# Substitutions in a nanobody against a PaaI family thioesterase

The target, a PaaI family thioesterase from Paracoccaceae: MTLATPPVTPPAPTPDMRGFGDYVGTRTIAIRPNWGLVELDLDAWHLNGIPTVHGGVLLTLLDHACGAALTHGSDKALGRAAVTLSLNASFVRGVTGGKIFGIGTCVKRGRSIAFCDAQVEDETGRLIAKASGSFKMMK

The starting binder, a 116-residue nanobody: EVQLVESGGGQVETGGSLRLSCQASGSLSRMFELAWFRQRPGKEREFVATIFALPGSPTYGSSVKGRFTISRDNAKSTVYLQMNSLKPEDTAVYYCYALTRLSESWGQGTQVTVSS

The site lies mostly on target strands, where hydrophobic Trp35, Leu37, Phe101 and Ile103 are accompanied by polar Arg32, Thr105, Gln119 and Glu121. It extends into a target loop running from Asp122 to Gly125.

All structures and binding outcomes here are computed predictions, not experimental measurements. Numbering is sequential along each chain, with no antibody scheme applied, and residues belong to the binder unless marked as the target's. Each mutant is compared with the incumbent, the best design so far.

## Mutant 1

In CDR2, neither Pro55 nor Ser57 has a steady target contact. Tighter or looser binding after Pro55Gly + Ser57Leu?

Tighter, by prediction, and this mutant becomes the incumbent. Gly55 grazes target Trp35 and Thr105, Leu57 finds no lasting partner, and the Leu54 backbone gains a hydrogen bond to target Trp35. Trading rigid proline for flexible glycine may let the loop reach that bond, though neither substitution is tested alone.

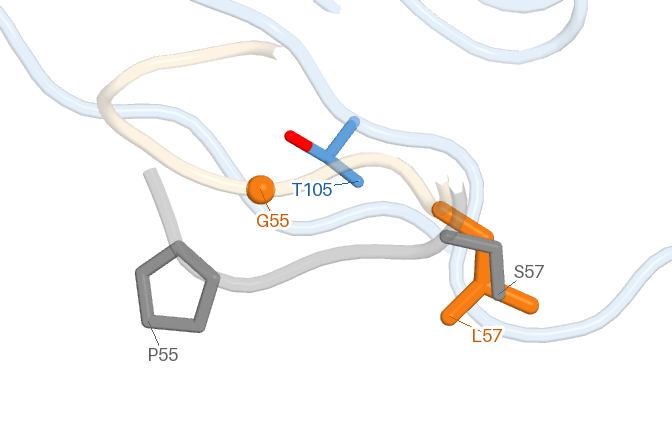
Pro55Gly + Ser57Leu near target Thr105, with old side chains gray, new ones orange and target residues blue. Dashes in these pictures mark polar contacts in a single prediction; a bond that most other predictions lack is treated as absent in the text.

## Mutant 2

In CDR2, Phe52 rests against target Arg32 and Trp35, while Leu54 meets target Ile103 and Gln119 and makes its backbone bond. Is Phe52Asn + Leu54Ile a neutral change as far as binding goes?

No, it is predicted to be detrimental. In a shifted pose, Asn52 touches and hydrogen-bonds to target Trp35 but leaves target Arg32, which Phe47 now contacts. Ile54 keeps leucine's packing partners without the backbone bond. The new contacts may not repay the lost ring and backbone bond.

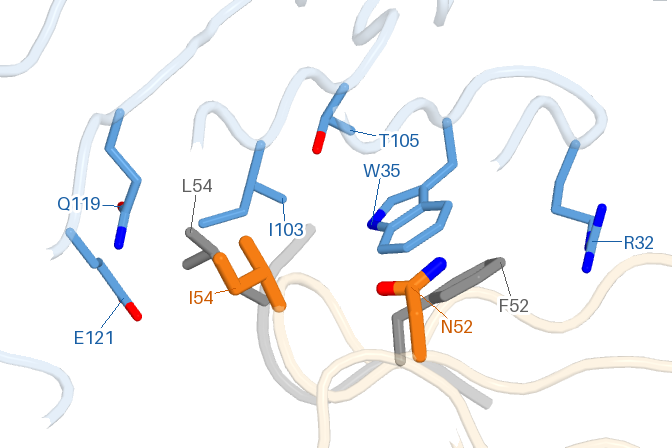
Phe52Asn + Leu54Ile with target Arg32, Trp35, Ile103 and Gln119.

## Mutant 3

Glu33 in CDR1 forms a salt bridge with target Arg32, and Gly55 brushes target Trp35 and Thr105. Arg101 in CDR3 bridges to target Glu121 and lies against target Phe101 and Glu123. Is this binder improved by Glu33Arg + Gly55Ser + Arg101His?

It appears not; predicted binding worsens greatly, and no reliable pose emerges. Charge is a plausible cause: Arg33 would face another arginine, and short, mostly neutral histidine is poorly suited to preserving the other bridge.

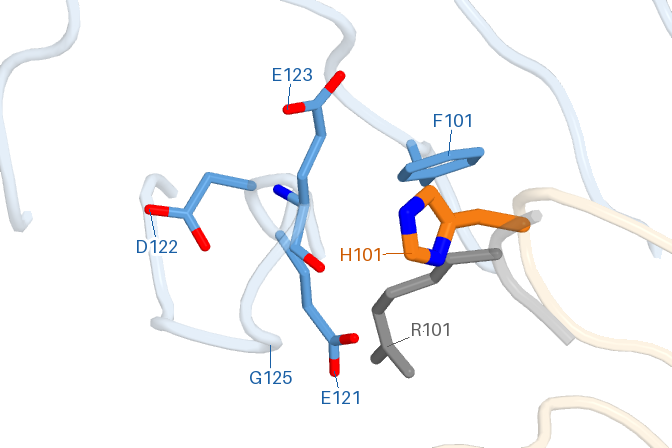
Arg101His with target Phe101, Glu121 and Glu123.

## Mutant 4

Target Arg32 pairs with Glu33 and is lightly touched by Tyr97 of CDR3, while Phe52 leans on both it and target Trp35. Is binding better after Glu33Gln + Phe52Gln + Tyr97Phe, or not?

Not better. It is predicted to be far worse, and the binder cannot be placed with confidence. Removing a charge, a ring and a hydroxyl together probably dismantles the grip on target Arg32.

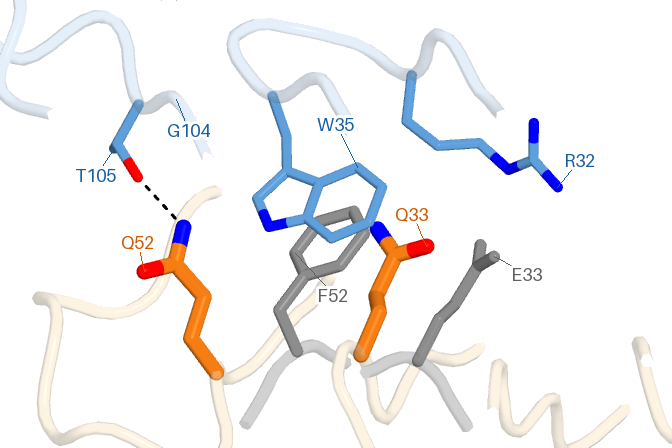
Glu33Gln + Phe52Gln with target Arg32 and Trp35.

## Mutant 5

Phe52 contacts target Arg32 and Trp35, and Tyr97 just reaches that arginine. If you tried Phe52Asn + Tyr97Phe, what outcome for binding would you anticipate?

A steep predicted decline, with no dependable pose. Mutant 2 also carries Asn52 yet retains a pose, which hints that the Tyr97 hydroxyl matters. That mutant has Ile54 too, so the comparison is imperfect.

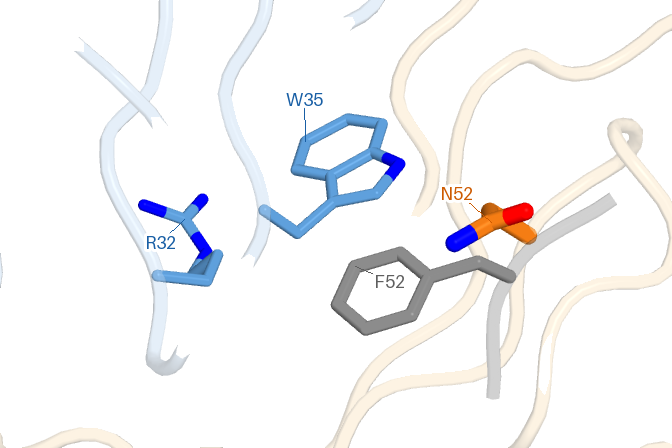
Phe52Asn beside target Arg32 and Trp35.

## Mutant 6

Leu34 in CDR1 has no stable target contact. Leu54 sits against target Ile103 and Gln119, its backbone bonded to target Trp35. Tighter or looser binding after Leu34Val + Leu54Ile?

Tighter, as modelled, and both substitutions join the incumbent. The pose shifts, but Ile54 keeps the same partners and Val34 gains none, so the contacts do not explain the gain. In hindsight, Asn52 looks the likelier liability in mutant 2.

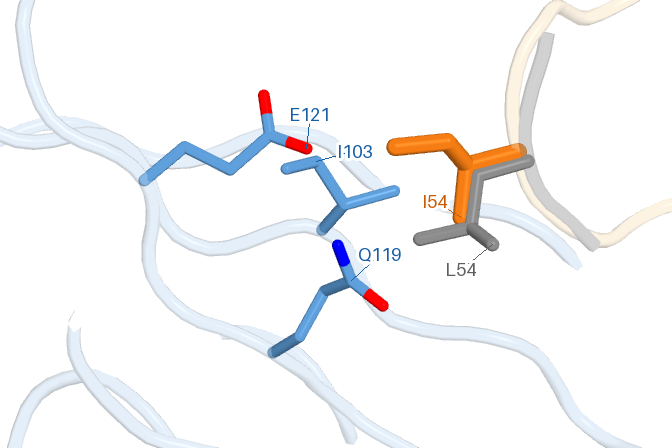
Leu54Ile with target Ile103, Gln119 and Glu121.

## Mutant 7

Met31 in CDR1 lacks a steady partner, whereas Phe52 spans target Arg32 and Trp35. Is Met31Leu + Phe52Pro neutral for binding?

No, it is predicted to be strongly detrimental. Pro52 retains only target Trp35, and Leu31 remains unengaged. As the pose moves, Glu33 meets target Trp35, Phe47 meets target Pro33, and Thr59 hydrogen-bonds to that proline's backbone. Hydrogen bonds are lost from Arg30 to the target Thr124 backbone and from the Ile54 backbone to target Trp35, which may outweigh those gains.

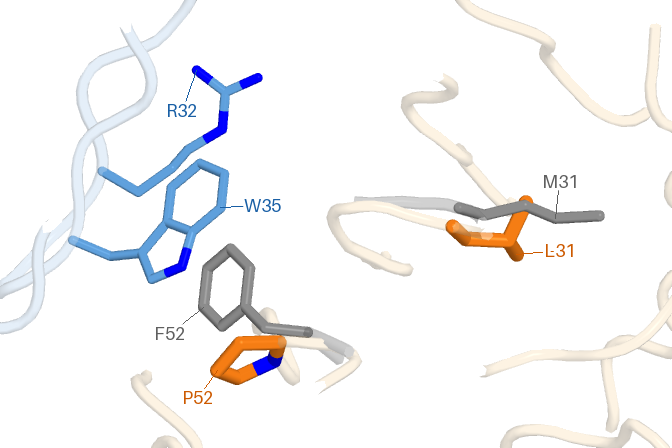
Met31Leu + Phe52Pro with target Arg32 and Trp35.

## Mutant 8

Leu28 in CDR1 makes no lasting contact, Phe52 lies on target Arg32 and Trp35, and Gly56 in CDR2 skims target Trp35 and Thr105. Is this binder improved by Leu28Ile + Phe52Pro + Gly56Asp?

It appears not; predicted binding hardly changes, and the incumbent stays. Ile28 and Asp56 have no steady partners. Pro52 again keeps only target Trp35, and the Ile54 backbone bond goes. In the shifted pose, Glu33 meets target Trp35 and Phe47 meets target Arg32 and Pro33.

Pro52 can evidently be tolerated. Unlike in mutant 7, Arg30 keeps its bond and Phe47 covers target Arg32, either of which might account for the difference.

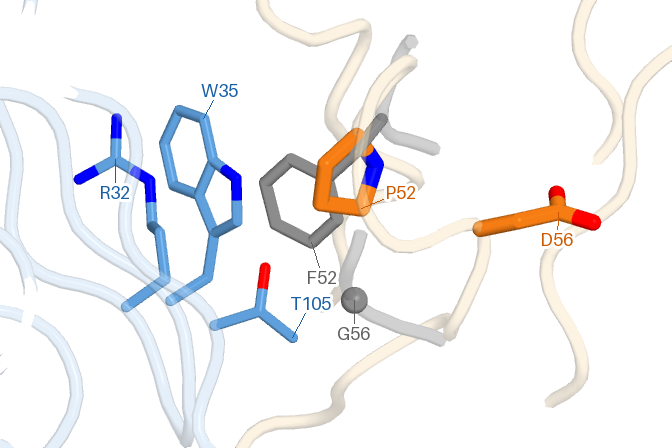
Phe52Pro + Gly56Asp with target Arg32, Trp35 and Thr105.

## Mutant 9

Glu33 bridges to target Arg32, Ile54 rests on target Ile103 and Gln119, and Arg101 engages target Phe101, Glu121 and Glu123. Is binding better after Glu33Asp + Ile54Phe + Arg101Asn, or not?

Not better; the prediction is much worse. Asp33 keeps its salt bridge, and Phe54 keeps the old contacts while adding target Ala118. Asn101 touches target Phe101 and hydrogen-bonds to the target Glu123 backbone, but cannot form the salt bridge with target Glu121. The pose shifts and Arg30 loses its bond to target Thr124, so weaker anchoring around this target loop is a likely cause.

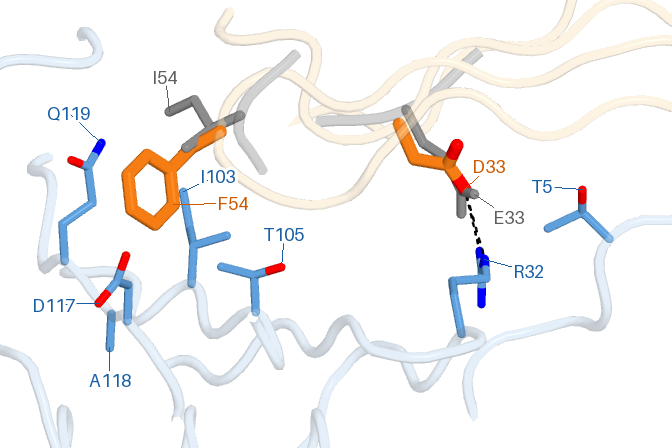
Glu33Asp + Ile54Phe with target Arg32, Ile103, Ala118 and Gln119.

## Mutant 10

Arg30 in CDR1 hydrogen-bonds to the target Thr124 backbone. Ile54 engages target Trp35, Ile103 and Gln119, and Gly55 grazes target Trp35 and Thr105. What would you anticipate for binding after Arg30Tyr + Ile54Met + Gly55Ile?

A predicted decline. Tyr30 has no steady contact, Met54 only brushes target Gln119 and Glu121, and Ile55 just reaches target Thr105. A changed pose brings Phe47 onto target Arg32 and Pro33, and Thr50 onto that arginine, apparently too little to replace the lost hydrogen bonds and hydrophobic packing.

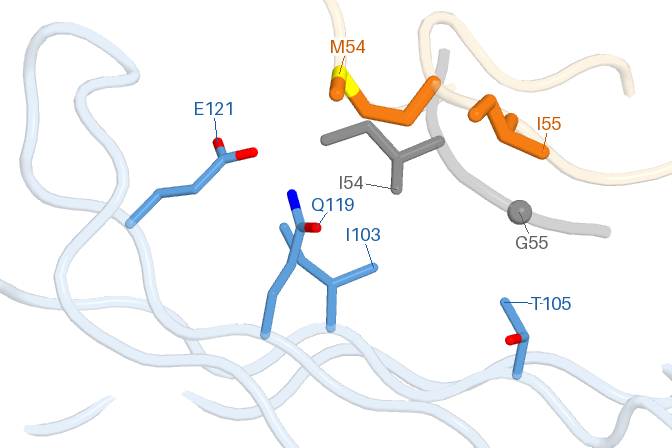
Ile54Met + Gly55Ile with target Ile103, Thr105, Gln119 and Glu121.

## Mutant 11

In CDR3, Leu99 sits on target Leu37, Arg101 engages target Phe101, Glu121 and Glu123, and Glu104 has no regular partner. Tighter or looser binding after Leu99Phe + Arg101Lys + Glu104Asp?

Far looser, by prediction, with no trustworthy pose. Every charge is preserved, so shape probably matters. Lysine lacks arginine's flat guanidinium group, which suits both pairing with a carboxylate and lying against a ring, and bulkier Phe99 may also contribute.

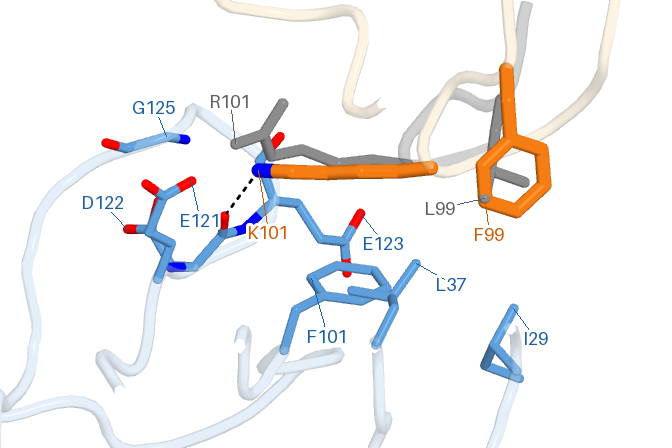
Leu99Phe + Arg101Lys with target Leu37, Phe101, Glu121 and Glu123.

## Mutant 12

Phe52 contacts target Arg32 and Trp35, Ile54 packs against target Ile103 and Gln119, and Leu99 meets target Leu37. Is Phe52Tyr + Ile54Val + Leu99Phe a neutral change for binding?

No, it is computed to be detrimental. All three positions keep their partners, so the contacts offer no explanation, though the fit may be less snug. A pose survives with Phe99 here, which turns suspicion in mutant 11 toward Lys101.

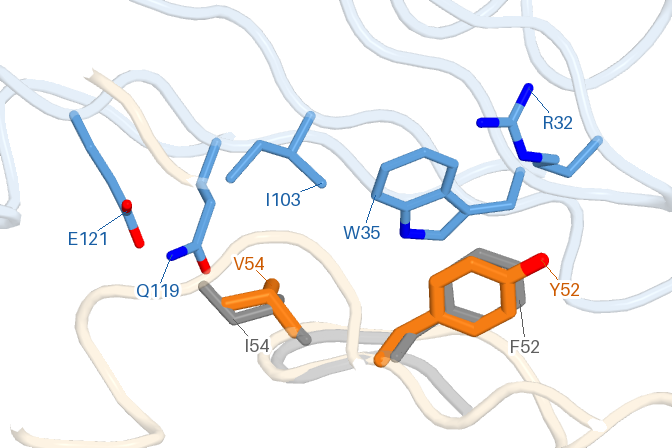
Phe52Tyr + Ile54Val with target Arg32, Trp35, Ile103 and Gln119.

## Mutant 13

In CDR2, Gly55 lightly touches target Trp35 and Thr105, and Thr59 skims target Pro33. Arg101 bridges to target Glu121 beside target Phe101 and Glu123. Is this binder improved by Gly55His + Thr59Asn + Arg101Tyr?

It appears not; modelled binding worsens sharply, and the pose is too uncertain to read. Tyrosine offers the acidic patch no positive charge, and histidine may restrict CDR2 where glycine lets it bend.

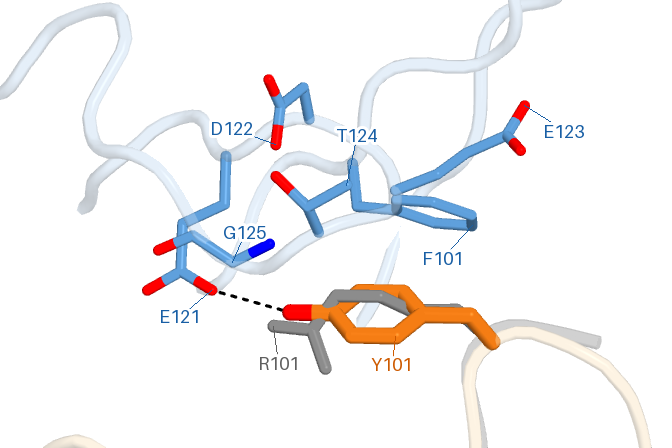
Arg101Tyr with target Phe101, Glu121, Glu123 and Thr124.

## Mutant 14

Glu33 and Arg101 pair with target Arg32 and Glu121 respectively, while Ile54 lies on target Ile103 and Gln119. Is binding better after Glu33Val + Ile54Thr + Arg101Tyr, or not?

Not better. It is expected to be far worse, and no convincing pose is found. Neither salt bridge can form, and position 54 becomes more polar beside a hydrophobic partner. Any of these could contribute.

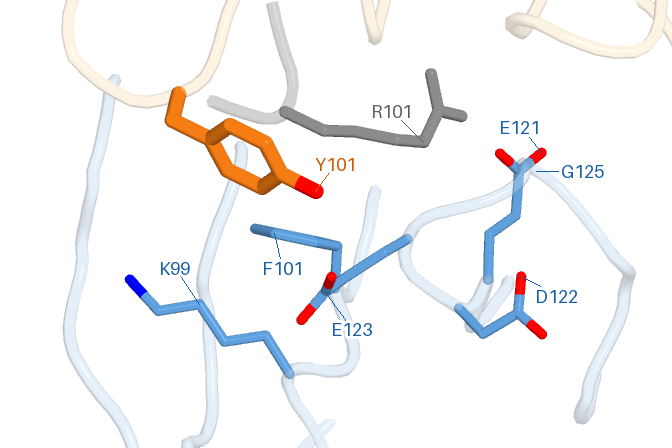
Arg101Tyr with target Lys99, Phe101, Glu121 and Glu123.

## Mutant 15

Ala53 in CDR2 has no steady target contact, nor do Leu102 and Ser103 in CDR3. If you tried Ala53Thr + Leu102Arg + Ser103Gly, what outcome for binding would you anticipate?

A predicted improvement, making this the incumbent. The new residues also lack steady partners, so direct contacts do not explain it. They may influence how the loops present neighbouring Phe52, Ile54 and Arg101.

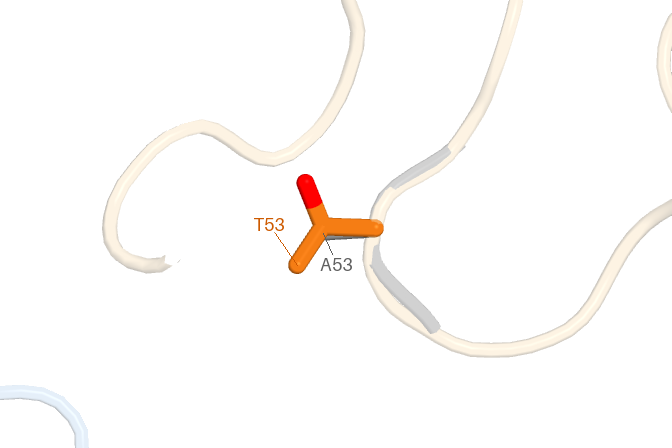
Ala53Thr, with no target residue close enough to draw.

## The resulting design

Mutant 15 is the best overall: EVQLVESGGGQVETGGSLRLSCQASGSLSRMFEVAWFRQRPGKEREFVATIFTIGGLPTYGSSVKGRFTISRDNAKSTVYLQMNSLKPEDTAVYYCYALTRRGESWGQGTQVTVSS

It carries Leu34Val + Ala53Thr + Leu54Ile + Pro55Gly + Ser57Leu + Leu102Arg + Ser103Gly. Its predicted binding is far better than the starting design's, with moderate confidence in the modelled interface.

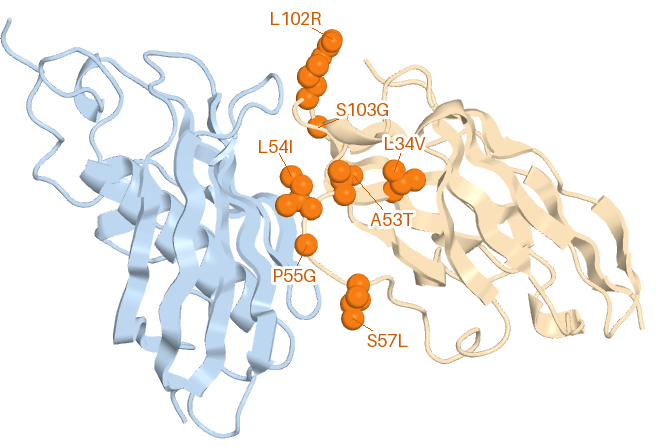
The final complex, with the target pale blue, the binder pale orange and side chains that differ from the start as orange spheres.

## What this target wants from a binder

The predictions favor hydrophobic packing flanked by complementary charges. Phe32, never varied, covers target Trp35, Leu37, Phe101 and Ile103. Leu99 meets target Leu37, and a branched aliphatic residue at 54, isoleucine in the best design, packs against target Ile103 and Gln119 while its backbone bonds to target Trp35.

Around target Arg32, they favor an acid at 33, phenylalanine at 52 and tyrosine at 97, which hydrogen-bonds to that arginine in the final model. Toward the acidic target loop, they favor Arg101, bridging to target Glu121 and resting on target Phe101 and Glu123, and Arg30, bonded to the target Thr124 backbone.

The predictions argue against replacing Arg101, even with lysine, removing the charge at 33, putting a polar amide at 52 or enlarging Gly55. Each warning rests on mutants with several substitutions. The predicted gains come from preserving the main contacts while varying the loop residues around them.